A binder for this site has to satisfy two kinds of chemistry at once. The target, a YdhG-like domain-containing protein from Chitinophagaceae, presents strands and loops where tyrosines, methionines and prolines lie beside polar side chains and exposed backbone. Covering the greasy parts can also strip water from the polar ones, which then need new partners.

The target sequence: MATVKSDFNQIDEYITAYPPDFQARLQELRKIIRAAAPKAEELISYGMPAYKQQGMLVYFGANKAHIGFYPGGKLSGLDESLQQEISKYKGTPASIHLPYDKAIPKTLVTKIVKYRVSENAANAIIKAEKKAAGKKK

The starting binder, a nanobody: QVQLVQSGGGLVQAGGSLRLSCAASVRLDYDTPMGWYRQAPGKQRELVADIIVDGFTEYADSGKGRFTISRDNAKNTVYLQMNRLKPEDTAVYYCHARDMFTGEEIAWGQGTQVTVSS

Backbone model:
Amino acid sequence: MATVKSDFNQIDEYITAYPPDFQARLQELRKIIRAAAPKAEELISYGMPAYKQQGMLVYFGANKAHIGFYPGGKLSGLDESLQQEISKYKGTPASIHLPYDKAIPKTLVTKIVKYRVSENAANAIIKAEKKAAGKKK
Amino acid sequence: QVQLVQSGGGLVQAGGSLRLSCAASVRLDYDTPMGWYRQAPGKQRELVADIIVDGFTEYADSGKGRFTISRDNAKNTVYLQMNRLKPEDTAVYYCHARDMFTGEEIAWGQGTQVTVSS
Repeated sequence: MATVKSDFNQIDEYITAYPPDFQARLQELRKIIRAAAPKAEELISYGMPAYKQQGMLVYFGANKAHIGFYPGGKLSGLDESLQQEISKYKGTPASIHLPYDKAIPKTLVTKIVKYRVSENAANAIIKAEKKAAGKKK
Repeated sequence: QVQLVQSGGGLVQAGGSLRLSCAASVRLDYDTPMGWYRQAPGKQRELVADIIVDGFTEYADSGKGRFTISRDNAKNTVYLQMNRLKPEDTAVYYCHARDMFTGEEIAWGQGTQVTVSS
């Protein structure tokens, strides 16, 4: 009696629609993101798992050949050390393609998610300052 | 400055098909969703479909299973294939682009009338 309907969420529903070996990799990536951003809200957006903390953080989605990981903005905007690590993977200018037959790069994903958390927090401060300035008018 | 130029649309009988096109004047970022909203007379503008570069899509329930969005990155163009059209699909269809992380609207197309007669 370990499974209760109330514990099953939208991300679990998304993941269970895929073959078991895909599910294992999707859950592995999900675990790493949650550990890196423990305060983030999990949701479905654009038909795929997404994470929100002071704005959208990251998305990931299952494709036939790989998991698409969207770390926010262009990858060329990340620091150079991260860009070099990312260059090992196929992708687009804004996404990293993580193959199902290889372990999720835990350290890389953790660094990216923590960077995004910090970036959103910094931007939230800027937004709050602009809002306060507008109210003085 | 991004311009979205729409084509397609028109009058069609119920059960028919139409294909809408939307071309961007410049290349958009890979994480920039493009897609379609629609506005029927007296109604609010509502999402129809979105697509990003990797082919991930989002469909409103009203068109799910009947509408297919696709993207030709070489032409900076998105297409909406609308099948089994119903009179309830009658609306002005607007192409749009927005930032999926901030929600900022980047551009809207000029609008294309779709009219489905019974």

Residues are numbered sequentially along each chain, not by an antibody scheme, and CDR1, CDR2 and CDR3 are the nanobody's binding loops. Every structure and outcome here is computed, not measured. Each variant is built on the best design so far and compared with it.

Q: What happens when the binder's CDR2 trades an aspartate for a serine, D54->S?

A: Predicted binding is about the same. D54 hydrogen bonds to target Y70 and S95 and rests against Y70. Serine keeps only the hydrogen bond to Y70, and the binder's F56 also loses touch with that ring. The lost contacts seem to be worth little here, and the starting design stays.

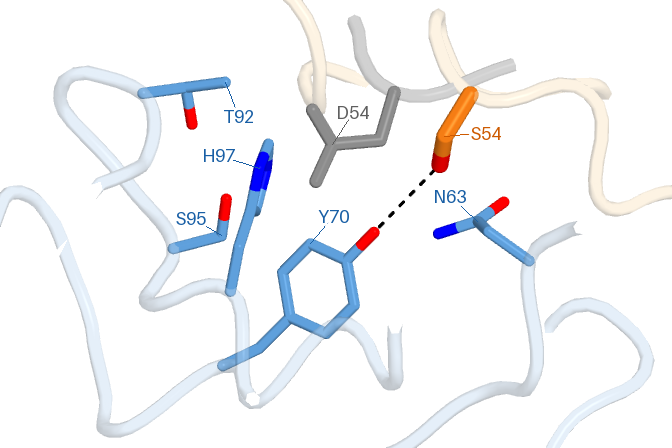
D54->S, with the old side chain in gray, the new one in orange, and target residues including Y70, S95 and H97 in blue. In every panel, a dashed line is a polar contact in that particular model; the text goes by what most predictions agree on, which may be fewer bonds.

Q: How about lengthening an acidic side chain in CDR1, with D31->E?

A: This too leaves predicted binding essentially unchanged. D31 hydrogen bonds to the backbone of target G73, whereas glutamate only grazes target A94. The original bond appears dispensable, but the swap gains nothing and is not kept.

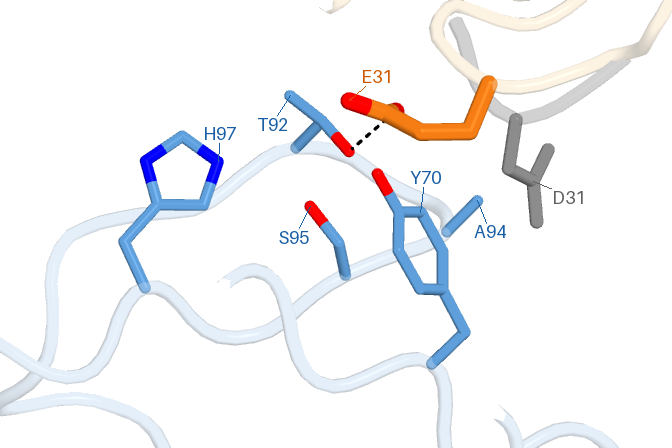
D31->E near target T92, A94 and S95, with the old binder laid onto the new pose.

Q: What does a hydrophobic swap in CDR2, D54->L, do?

A: The variant is predicted to bind far worse. It has no reliable placement on the target, so there are no new contacts to inspect. Leucine cannot make aspartate's hydrogen bonds to target Y70 and S95. Since serine is tolerated, the likely trouble is a greasy side chain facing polar groups.

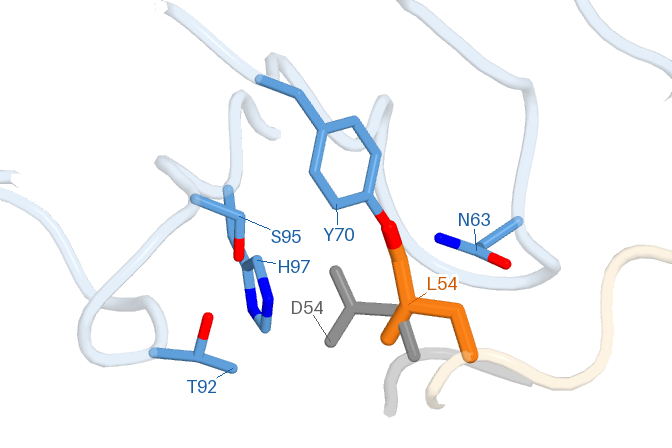
D54->L beside target Y70, S95 and H97.

Q: In CDR3, what comes of exchanging one hydrophobic residue for another, M100->I?

A: Predicted binding falls sharply, and the modelled complex becomes uncertain. M100 lies against target Y46 and Y59, and its backbone hydrogen bonds to Y59. Methionine is slender and flexible, while isoleucine branches right beside the backbone and may not fit against those rings.

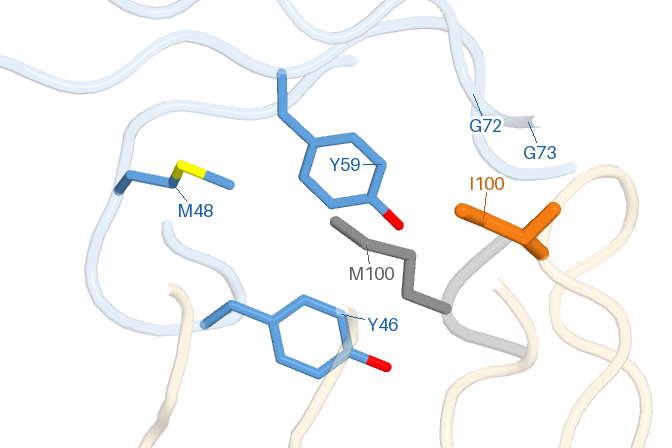
M100->I with target Y46, M48 and Y59.

Q: What if D50->E and E58->K are made together in CDR2?

A: The pair is predicted to bind much worse, with no dependable binding arrangement. Both original residues touch target Y46, and E58 also hydrogen bonds to its backbone. Either the added length at 50 or the reversed charge at 58 could disturb this patch, and the variant cannot separate them.

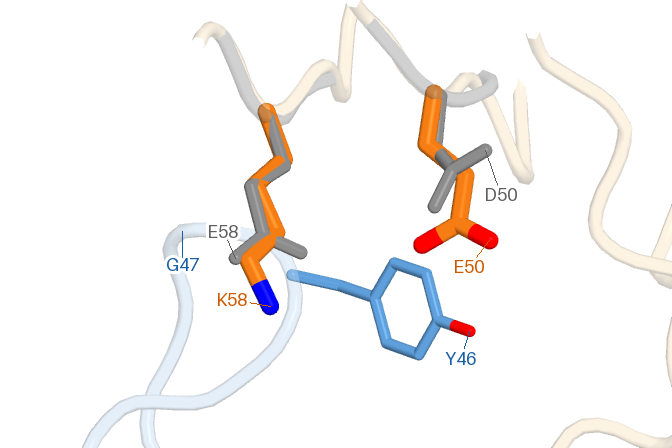
D50->E and E58->K near target Y46 and G47, with the variant laid onto the earlier design's pose.

Q: How does the nanobody fare with F101->L in CDR3?

A: It is predicted to bind far worse. F101 nestles among target M56, L57, Y59, Y70, P71 and G72, a largely hydrophobic surface. The variant cannot be placed with confidence, but leucine plausibly lacks the size and flat face to cover that surface.

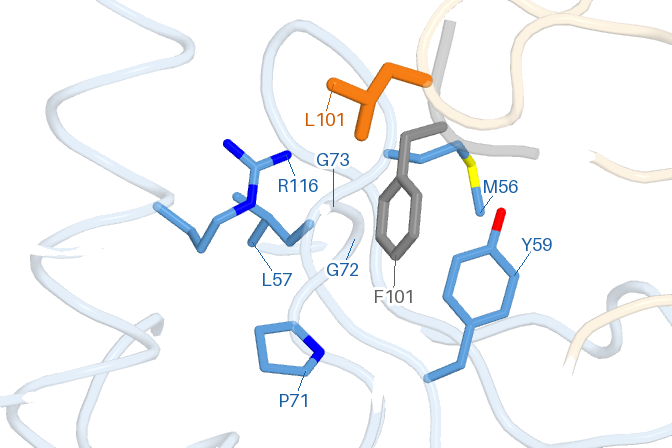
F101->L among target M56, L57, Y59 and P71.

Q: What is the effect of D54->E, which adds one carbon to this CDR2 side chain?

A: This variant is predicted to bind better. Glutamate keeps the hydrogen bonds to target Y70 and S95, adds one to H97, and leans on T92 in place of Y70. The extra reach probably sets the carboxylate more favorably among these polar groups. E54 is carried forward in the best design so far.

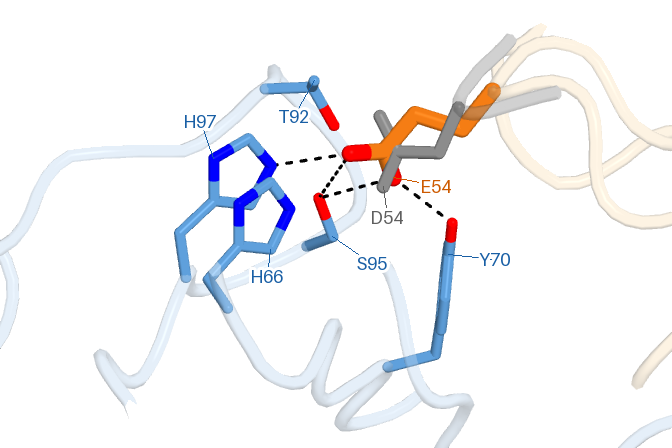
D54->E with target Y70, T92, S95 and H97.

Q: With E54 in place, what does the polar CDR3 swap F101->Q do?

A: Predicted binding is much worse, and no trustworthy complex emerges. In the best design so far, F101 has its earlier contacts plus a backbone-to-backbone hydrogen bond with target M56. Glutamine could in principle keep that bond, but its amide is probably a poor match for the hydrophobic surroundings.

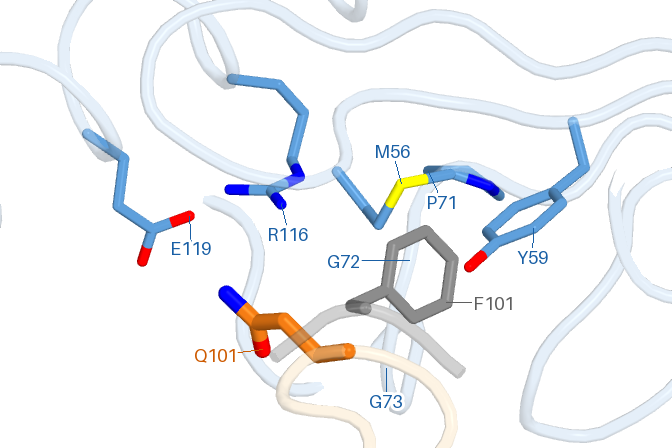
F101->Q near target M56, Y59, P71 and R116.

Q: And a branched hydrocarbon at the same position, F101->I?

A: It is also predicted to bind far worse, with its placement unresolved. Isoleucine is greasy enough for target M56, L57 and Y59, yet it fares like leucine. That suggests the ring's shape and area matter beyond hydrophobicity alone.

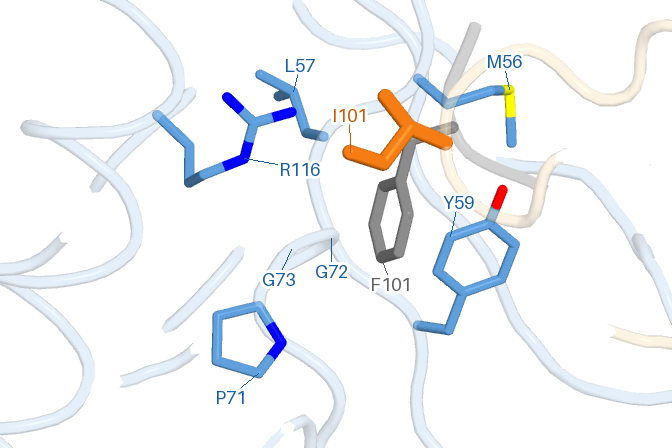
F101->I among target M56, L57, Y59 and P71.

Q: What about putting a charge there, with F101->D?

A: Binding is again predicted to be far worse, and the complex is too uncertain to read. Aspartate gives up the ring's packing and is costly to pull out of water. Target R116 is nearby, but any attraction to it apparently does not compensate.

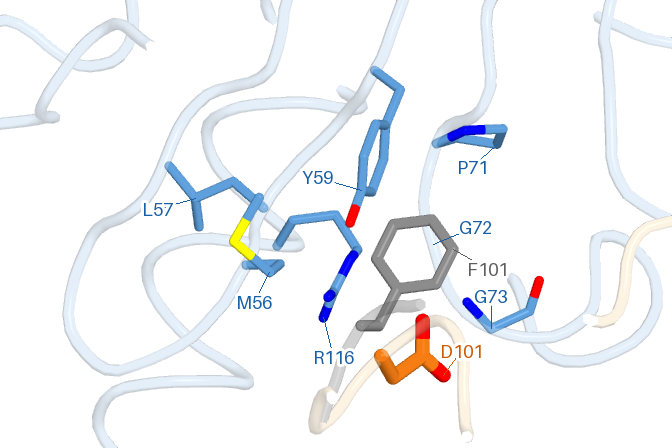
F101->D near target M56, Y59 and R116, with the variant laid onto the earlier design's pose.

Q: What follows from combining E54->D in CDR2 with M100->L in CDR3?

A: The combination is predicted to bind much worse. D54 touches and hydrogen bonds to target Y70 and H97, but lacks glutamate's links to S95 and T92. L100 keeps methionine's contacts with target Y46 and Y59. Elsewhere, binder Y30 parts from target A94, and binder F101 loses its backbone bond to target M56.

Returning to aspartate undoes a smaller gain than the loss seen here, so leucine probably contributes, although its own contacts do not show why.

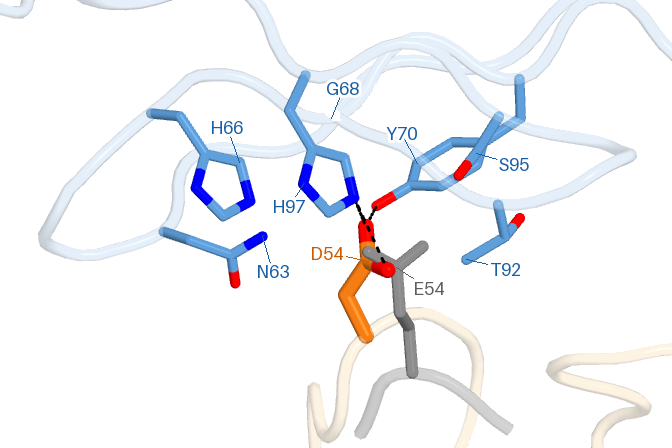
E54->D beside target Y70, T92, S95 and H97.

Q: How does the design respond to F56->L in CDR2?

A: Predicted binding drops steeply. The binder's F56 spreads over target M48, G61, A62, N63 and Y70, all on strands. The leucine variant has no convincing placement, perhaps because a flat ring lies over small residues such as glycine and alanine better than a branched chain can.

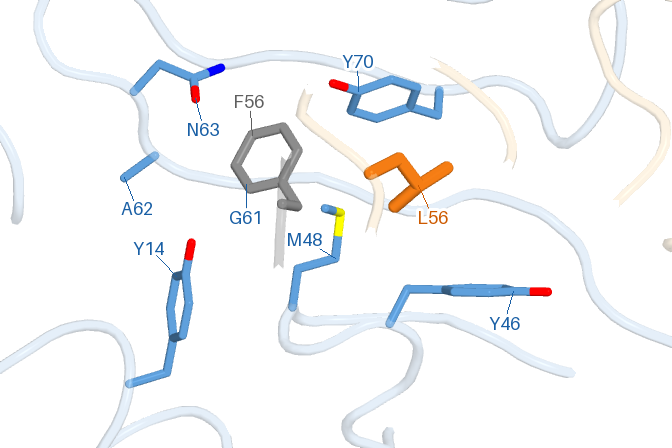
F56->L with target M48, G61, A62, N63 and Y70.

Q: What happens when E58->K in CDR2 is paired with F101->A in CDR3?

A: This variant is predicted to bind far worse and gives no reliable complex. In the best design so far, E58 hydrogen bonds to the backbone of target Y46 and G47, and lysine reverses its charge. Alanine removes the ring that covers target Y59 and its neighbors. The other swaps at 101 suggest that alanine could be enough to cause the loss, so the effect of lysine remains unknown.

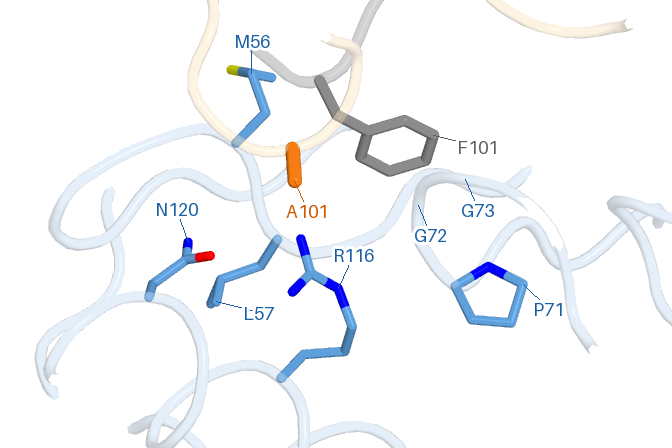
F101->A near target M56, L57, P71 and G72.

Q: What about E54->T with M100->V, placing beta-branched residues in CDR2 and CDR3?

A: Together they are predicted to bind much worse, leaving the binding geometry in doubt. Threonine may be too short to span target Y70, S95 and H97 as glutamate does. Valine may share isoleucine's apparent difficulty beside target Y46 and Y59. Neither can be blamed individually.

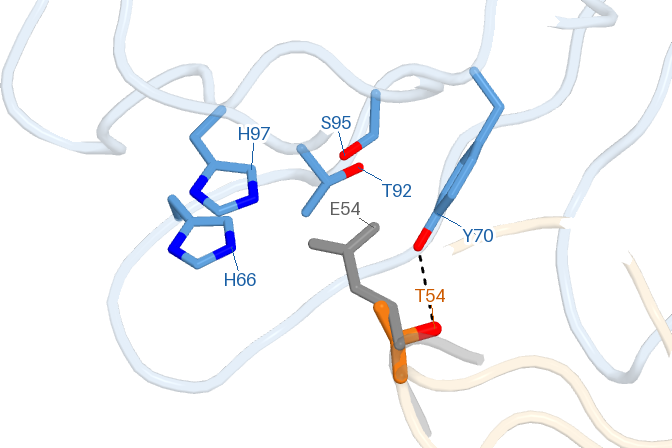
E54->T with target Y70, T92, S95 and H97.

Q: What does a smaller, more polar residue do in CDR2, with I52->T?

A: The variant is predicted to bind far better. I52 presses against target Y46 and Y70, whereas threonine only brushes Y46 and M48. The backbone bond between binder F101 and target M56 also disappears.

These contacts do not explain the gain. One possibility is that a smaller side chain relieves crowding and lets its neighbors settle. T52 joins E54 in the best design so far.

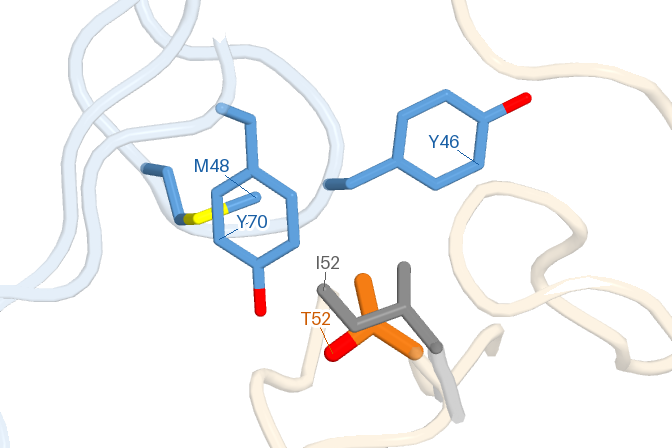
I52->T beside target Y46, M48 and Y70.

Q: What if the acid at binder position 54 becomes an amide, E54->Q?

A: Predicted binding is far worse, with no clear placement on the target. Glutamine has the same reach toward target Y70, S95 and H97, but it loses the charge and replaces an accepting oxygen with a donor group. A long side chain here may need a carboxylate to satisfy those partners, while a short serine may avoid the mismatch.

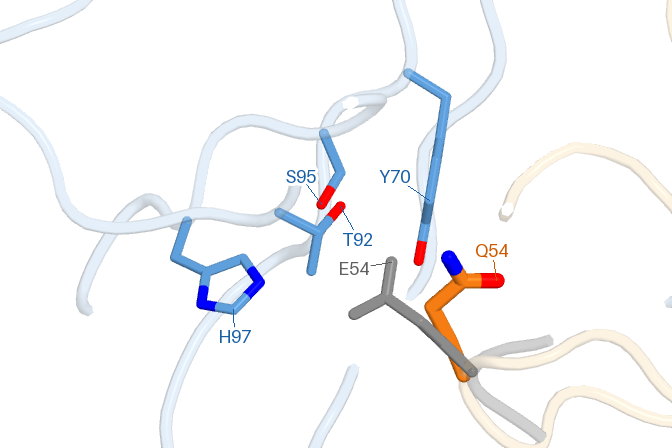
E54->Q among target Y70, T92, S95 and H97.

Q: How does a small hydroxyl side chain perform in CDR2, with F56->S?

A: It is predicted to bind much worse, and its complex is uncertain. In the best design so far, F56 covers target M48, G61, A62 and N63. Serine probably leaves most of that patch bare, which fits the result with leucine.

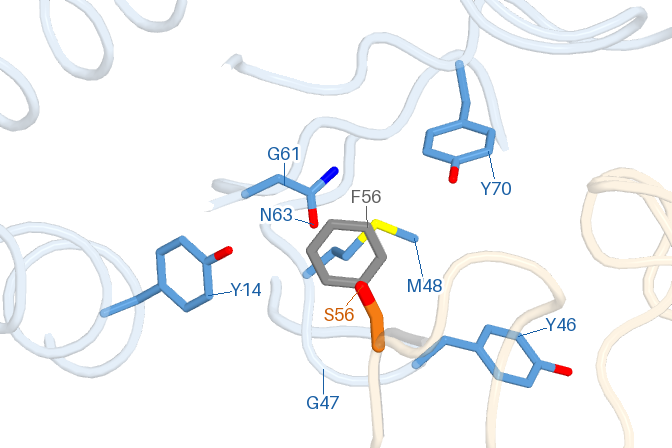
F56->S near target M48, G61 and N63, with the variant laid onto the earlier design's pose.

Q: What comes of F56->Y in CDR2 together with D99->N in CDR3?

A: The pair is predicted to bind better, and both swaps are kept. Tyrosine still covers target M48, G61 and A62, now also touches Y70, and hydrogen bonds to N63 and the backbone of G61. Binder residue 99 has no persistent contact with the target before or after. The new bonds make tyrosine the more obvious explanation, but neither swap is tested alone, and removing a charge from CDR3 could matter too.

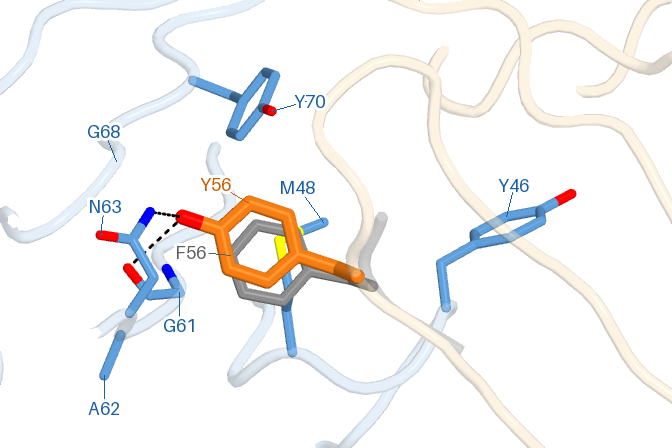
F56->Y with target M48, G61, A62, N63 and Y70.

The best design overall carries I52->T, D54->E, F56->Y and D99->N. It is predicted to bind far better than the starting nanobody, and its interface is modelled with confidence.

Its sequence: QVQLVQSGGGLVQAGGSLRLSCAASVRLDYDTPMGWYRQAPGKQRELVADITVEGYTEYADSGKGRFTISRDNAKNTVYLQMNRLKPEDTAVYYCHARNMFTGEEIAWGQGTQVTVSS

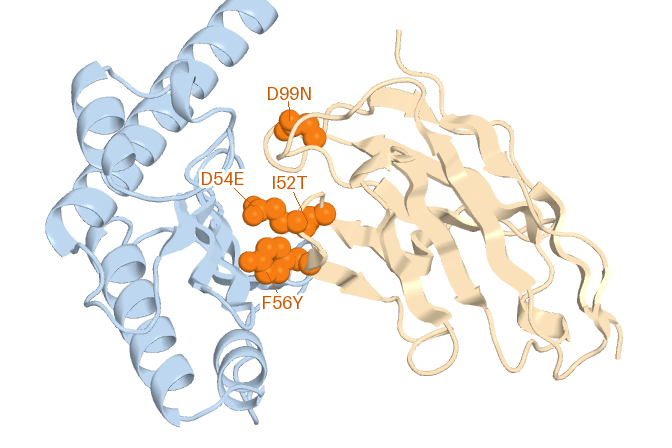
The whole final complex, with the target in pale blue, the binder in pale orange, and side chains that differ from the start as orange spheres.

For this target, the predictions favor aromatic rings at binder positions 101 and 56. Phenylalanine at 101 covers the patch around target M56, L57, Y59 and P71, and every replacement tried is predicted to bind far worse. At 56, phenylalanine or tyrosine lies across target M48, G61 and A62, with tyrosine also offering hydrogen bonds. A flexible methionine is preferred at binder position 100, against target Y46 and Y59.

Among the binder's polar positions, the predictions favor glutamate at 54, with the reach and chemistry for target Y70, S95 and H97, and threonine over isoleucine at 52. Binder D29 forms a salt bridge with target K74, binder Y30 rests on target T92 and P93, and binder P33, D50 and E58 gather around target Y46, though none of these is tested on its own.

The swaps to avoid, on these predictions, are those that remove either ring, put a branched side chain at 100, or place leucine or glutamine at 54. Even swaps that look conservative can carry a large predicted cost at this site, so shape and hydrogen bonding deserve as much attention as hydrophobicity.